Q: The target is a bacterial DUF4258 domain-containing protein: MECDTLEFSRHALMKMFTRGITVDDIRSIVNLGEIINDYPDDKPLPSALLLGFIDNKPLHVVLARDIQKKHCIIVTAYVPDIALWQADFKTRKQ

The starting minibinder is: NEGESILVQIFNKLQKIKRYLSPEKQEEVTKFFEAVMNSPDSDYELLKEFLKSVEEVLKKLEQ

A model of the two together, with the target as the first chain:
């Protein structure tokens, strides 16, 4: 993901704090993670869902991006629930 | 700015402090952090004072 700068929403920081997700975890996934969903029509900015792994644990990161400025805003992050995601962590269960 | 905003700095320091605490105290720190995040967008000077206090606590814990 092309992000020159990262901003963390207050909502994201709250969720990360309770979930034990660090800023360094987010940076790793923004740099090395896979885009598994892209939402170019999201308002107010296009958004994406990223998958990465920290110590072999899957992590999902939702970000919005100002493409012109290469500025990325972290909306939330979580460990994907196996009850809701297929074993590849890329496909939501019905 | 680039990932080291005042809120991110407070987040990082409080997350480290939390590791030294009992589960009950961890919940108290979490509620405190939530209160900081839910405050009206705040006087930057107040946030700088919070960060300073948090840094002093962390230094004592890491000695």
């Amino acid at each position: 993901m092309e992000c020159d700068t990262l901003e963390f929403s207050r909502h994201a920081l709250m969720k990360m704090f309770t979930r034990g997700i660090t800023v360094d975890d987010i940076r790793s996934i923004v740099n090395l993670g896979e885009i598994i969903n892209d939402y170019p029509d999201d308002k107010p900015l296009p958004s994406a869902l990223l998958l990465g792994f920290i110590d072999n644990k899957p992590l999902h990161v939702v970000l919005a991006r100002d493409i012109q400025k290469k500025h990325c805003i972290i909306v939330t992050a979580y460990v994907p629930d196996i009850a809701l995601w297929q074993a590849d962590f890329k496909t939501r269960k019905q | 700015n680039e990932g080291e905003s005042i809120l991110v700095q407070i987040f990082n320091k409080l997350q480290k402090i939390k590791r030294y605490l009992s589960p009950e105290k961890q919940e108290e720190v979490t509620k405190f952090f939530e209160a900081v995040m839910n405050s009206p967008d705040s006087d930057y000077e107040l946030l700088k004072e919070f960060l300073k206090s948090v840094e002093e606590v962390l230094k004592k814990l890491e000695q």

A: Every structure and binding effect described here is a computed prediction, not a measurement.

Q: The first round is M37Y. In the binder's second helix, M37 rests against target R10, L13 and M14, and its backbone hydrogen-bonds to that arginine. Is predicted binding stronger or weaker?

A: Much weaker, so the starting design remains the baseline. The variant cannot be placed reliably on the target, leaving no new contacts to interpret. A rigid tyrosine ring may not fit where flexible methionine does.

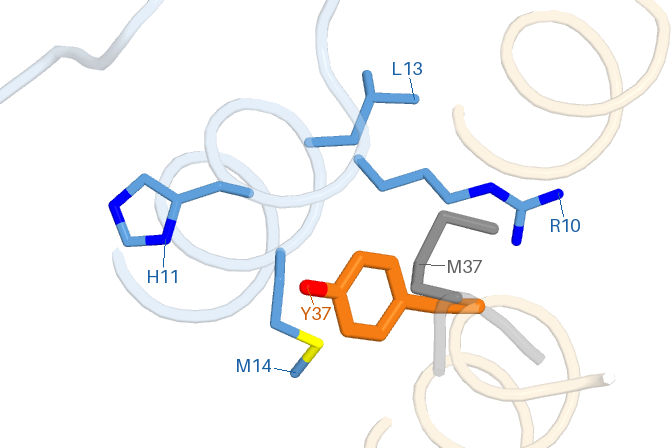
M37Y is shown beside target R10, H11, L13 and M14, with the old side chain gray, the new one orange and target residues blue. In every panel, a dashed line is a polar contact in that particular model; some don't hold up in repeat predictions, and the text doesn't count them.

Q: Binder Y20, in the first helix, has no consistent contact with the target. Does Y20M make this a better binder?

A: Yes, it is predicted to, and Y20M joins the baseline. The methionine makes no lasting target contact either, and binder M37 loses its contact with target M14. The contacts don't explain the gain.

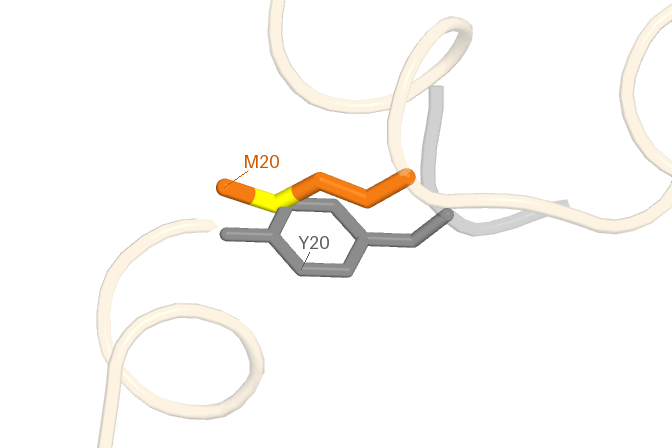
Y20M is shown, with no target residue near enough to draw.

Q: Binder T30, in the second helix, lies against target F17. What's the likely effect of T30I?

A: Likely no real change in binding, so the baseline keeps threonine. Isoleucine meets the same ring, suggesting that either branched side chain can supply this contact.

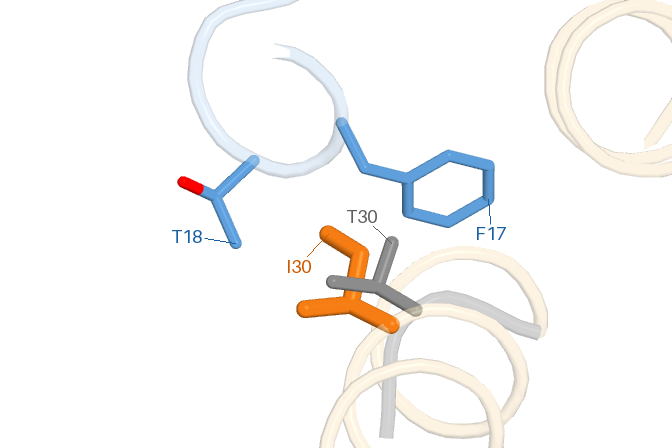
T30I is shown beside target F17 and T18.

Q: Binder F11, in the first helix, nestles among target L13, M16, F17 and V23. Pick the word for the F11Q variant's predicted binding: stronger or weaker?

A: Weaker, by a wide margin, and F11 stays. No dependable bound arrangement emerges. Those target side chains are all nonpolar, so glutamine's amide would probably give up water without finding good hydrogen-bond partners.

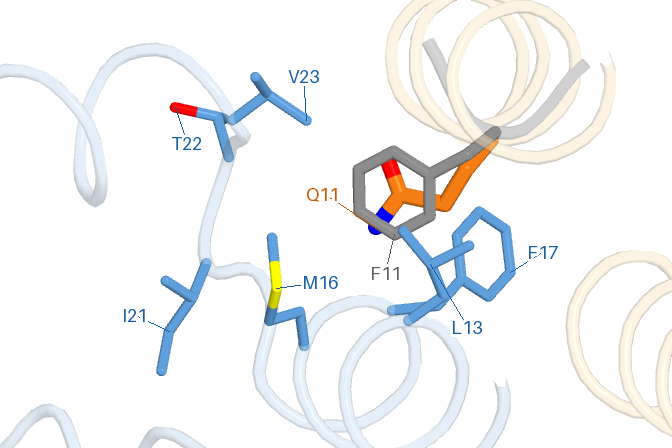
F11Q is shown among target L13, M16, F17, I21, T22 and V23.

Q: Binder R19, in the first helix, only grazes target G20 and T22. Does R19L improve the binder?

A: No, predicted binding is about the same, and the baseline stands. Leucine has no persistent target contact, so this position seems too peripheral for the lost charge to matter.

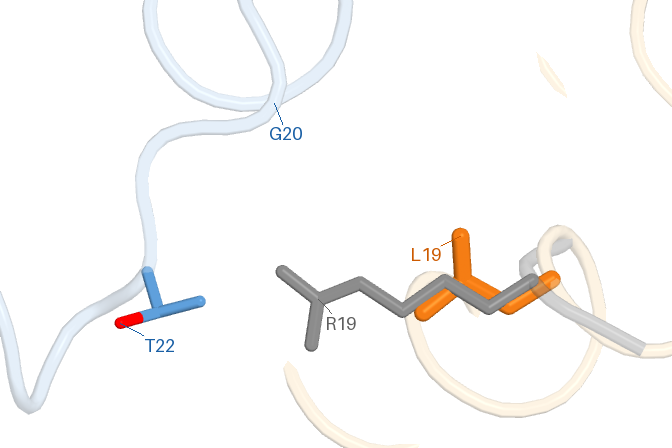
R19L is shown near target G20 and T22.

Q: What's the likely effect of F11I, which replaces the binder's ring amid target L13, M16, F17 and V23 with another nonpolar group?

A: Likely a large loss in binding, so the edit is dropped. The binder's placement becomes uncertain. Being nonpolar appears insufficient here: isoleucine is shorter and branches near the backbone, so it may not fill the space that the flat ring does.

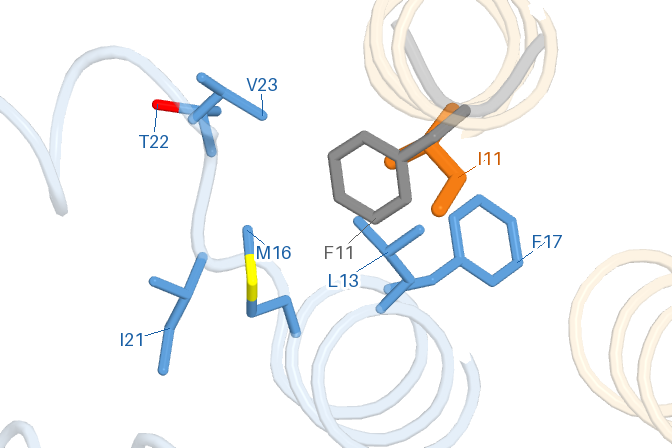
F11I is shown among target L13, M16, F17, I21, T22 and V23.

Q: Binder F50, in the third helix, makes no regular contact with the target. Is F50A expected to bind more strongly or more weakly?

A: More strongly, in the prediction, and the baseline becomes Y20M/F50A. Alanine doesn't engage the target either. Elsewhere, binder F33 and M37 gain contact with target M14, and binder D41 forms a salt bridge with target R10, while binder K18 loses its hydrogen bond to the backbone of target F17. Removing a bulky ring may let the binder's helices settle differently against the target.

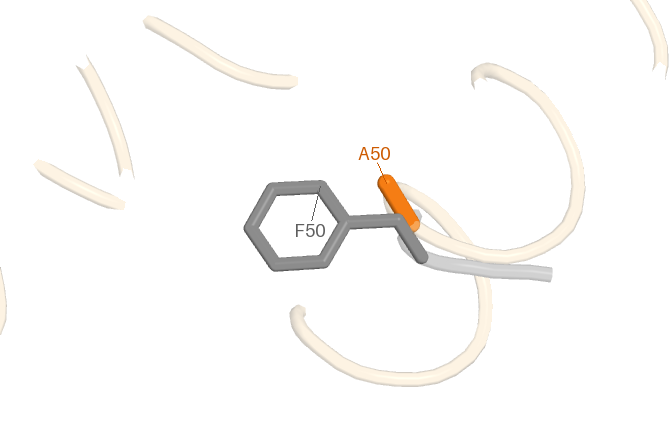
F50A is shown, with no target residue near enough to draw.

Q: F11W enlarges the binder's ring that touches target L13, M16, F17 and V23. Does that make a better binder?

A: No, a far worse one by prediction, and the baseline is unchanged. There is no trustworthy model of how it docks. Tryptophan is still aromatic, but its double ring is probably too large or the wrong shape for this site.

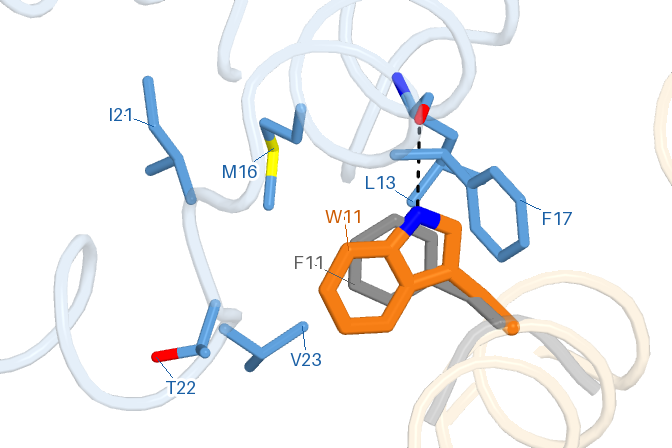
F11W is shown among target L13, M16, F17, I21, T22 and V23.

Q: F11V puts a small nonpolar side chain in place of that same ring, next to target L13, M16, F17 and V23. What's the likely effect?

A: Likely a steep loss in binding, so F11 remains. Of those partners, valine reaches only target L13. Binder L7 gains contact with target L13, binder N12 meets target V23, and binder Q15 hydrogen-bonds to the backbone of target M16. Meanwhile binder L14, Q15 and F33 lose their contacts with target F17, T22 and L13, respectively. The rearrangement apparently cannot make up for an underfilled site.

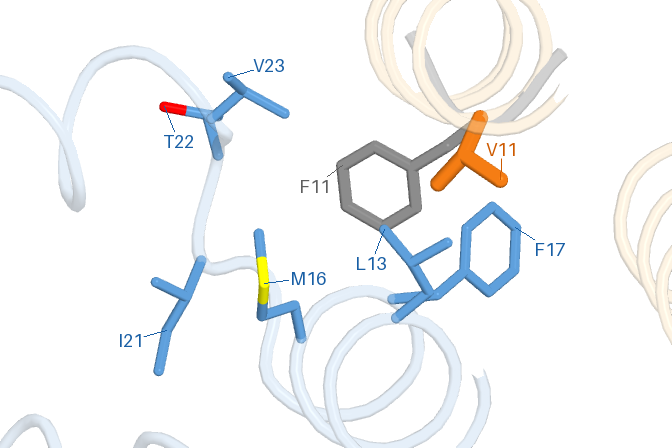
F11V is shown among target L13, M16, F17, I21, T22 and V23.

Q: With F11S, serine replaces the binder's ring against target L13, M16, F17 and V23. Stronger or weaker?

A: Predicted binding is far weaker, and the edit is set aside. The binder finds no convincing position on the target. Serine is both small and polar, so it probably leaves this greasy patch poorly covered.

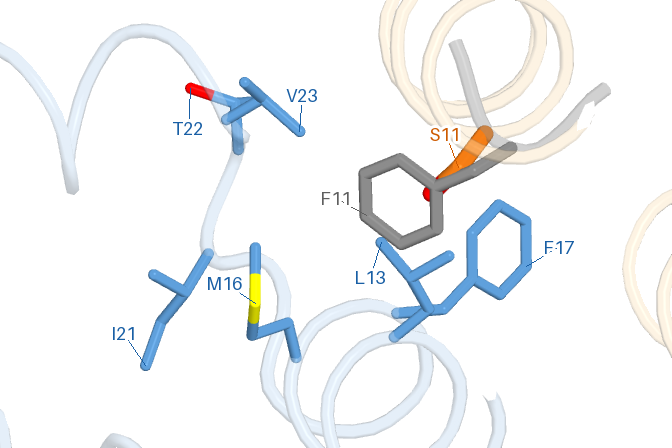
F11S is shown among target L13, M16, F17, I21, T22 and V23.

Q: In the baseline's second helix, F33 spans target L13, M14 and F17. Does F33L make a better binder?

A: No, it's predicted to be no different, so F33 stays. Leucine keeps target M14 and F17 but misses target L13, which binder V8 also stops touching. A fairly large nonpolar side chain seems sufficient here, even without a ring.

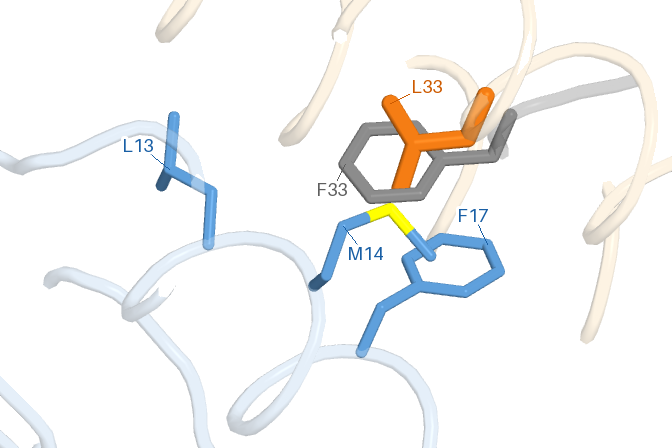
F33L is shown beside target L13, M14 and F17.

Q: What's the likely effect of F33V, a shorter replacement for the binder's ring across target L13, M14 and F17?

A: Likely a loss in binding, and the baseline holds. Valine touches only target F17. Since leucine is tolerated and still reaches target M14, valine probably falls below the length this position needs.

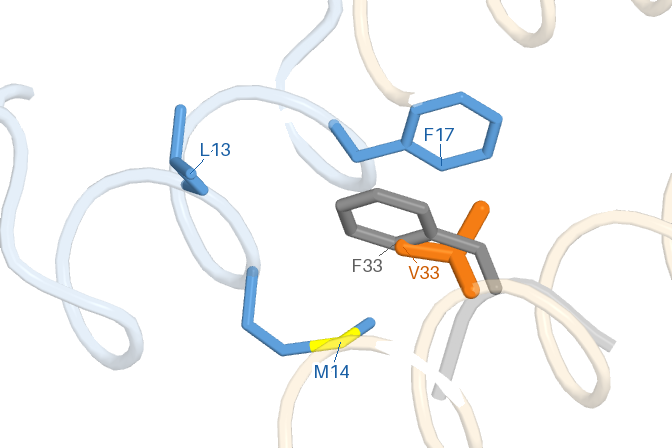
F33V is shown beside target L13, M14 and F17.

Q: Binder L7, in the first helix, leans on target R10. Which word fits L7F's predicted binding: stronger or weaker?

A: Neither; it's about equal, and L7 is retained. Phenylalanine lies against the same arginine, and binder K18 regains its hydrogen bond to the backbone of target F17. Either side chain seems to offer the arginine enough surface.

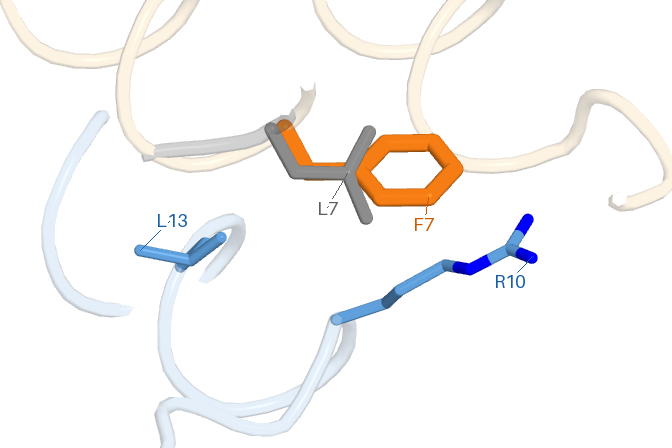
L7F is shown beside target R10 and L13.

Q: Binder S39 sits in a loop and hydrogen-bonds through its backbone to target R10. Does S39I make this a better binder?

A: Yes, according to the prediction, and S39I enters the baseline. Isoleucine keeps the backbone bond and adds no new target contact, so the contacts leave the gain unexplained. One possibility is that its branched side chain restricts the loop to a useful shape.

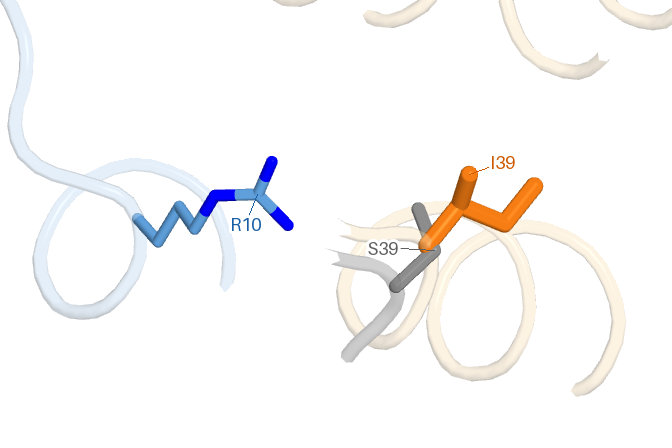
S39I is shown beside target R10.

Q: Binder L14, in the first helix, touches target F17. What's the likely effect of L14F?

A: Likely no real change in binding, so leucine stays. The new ring also meets target F17, but binder V29 loses contact with that residue, and binder M37 no longer nestles against target R10. Any benefit from pairing the rings may be offset by displaced neighbors.

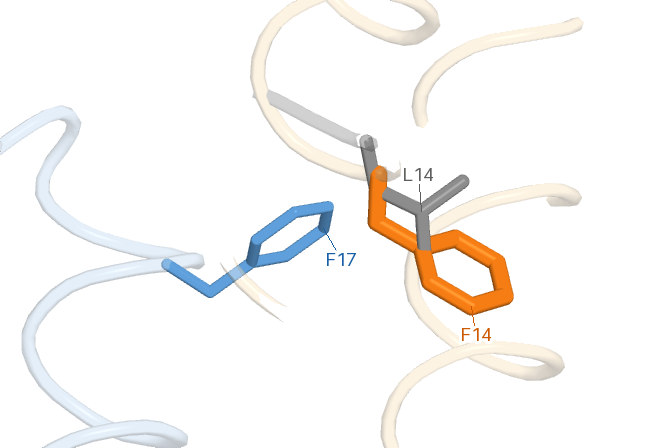
L14F is shown beside target F17.

Q: Binder E34, in the second helix, rests on target M14. Is modelled binding stronger or weaker with E34I?

A: Neither; it's about level, and the baseline keeps E34. Isoleucine touches the same methionine. The carbon portion of glutamate may already provide what that contact needs.

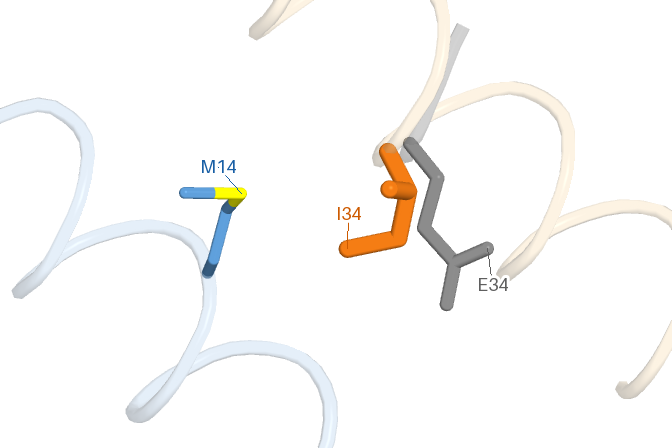
E34I is shown beside target M14.

Q: Which design ranks best overall?

A: Y20M/F50A/S39I, which is predicted to bind far better than the start and has a confidently modelled interface. Its sequence is: NEGESILVQIFNKLQKIKRMLSPEKQEEVTKFFEAVMNIPDSDYELLKEALKSVEEVLKKLEQ

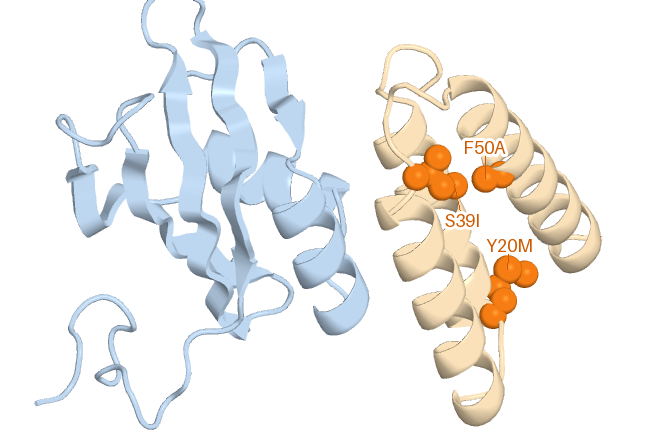
The whole final complex is shown with the target pale blue, the binder pale orange and the Y20M/F50A/S39I side chains as orange spheres.

Q: What does this target want from a binder?

A: The predictions favor well-fitted nonpolar side chains over target L13, M14, M16, F17 and V23. At binder position 11 they favor phenylalanine, with smaller, polar and larger replacements all faring far worse. Position 33 accepts phenylalanine or leucine, and position 37 strongly prefers methionine to tyrosine. Binder L14, V29 and T30 help surround target F17.

Polar contacts border this patch in the final model. Binder E4 and D41 form salt bridges with target R27 and R10, respectively, while binder Q15 and K18 hydrogen-bond to the target backbone at I21 and F17, though no edit tests those side chains directly. The backbones of binder M37 and I39 also hold target R10.

The predictions further favor methionine at binder position 20, alanine at 50 and isoleucine at 39, probably through indirect effects. They show no clear reward for extra bulk or greasiness at binder positions 7, 14, 19, 30 or 34, and they argue against replacing F11, shortening F33 to valine or putting tyrosine at 37.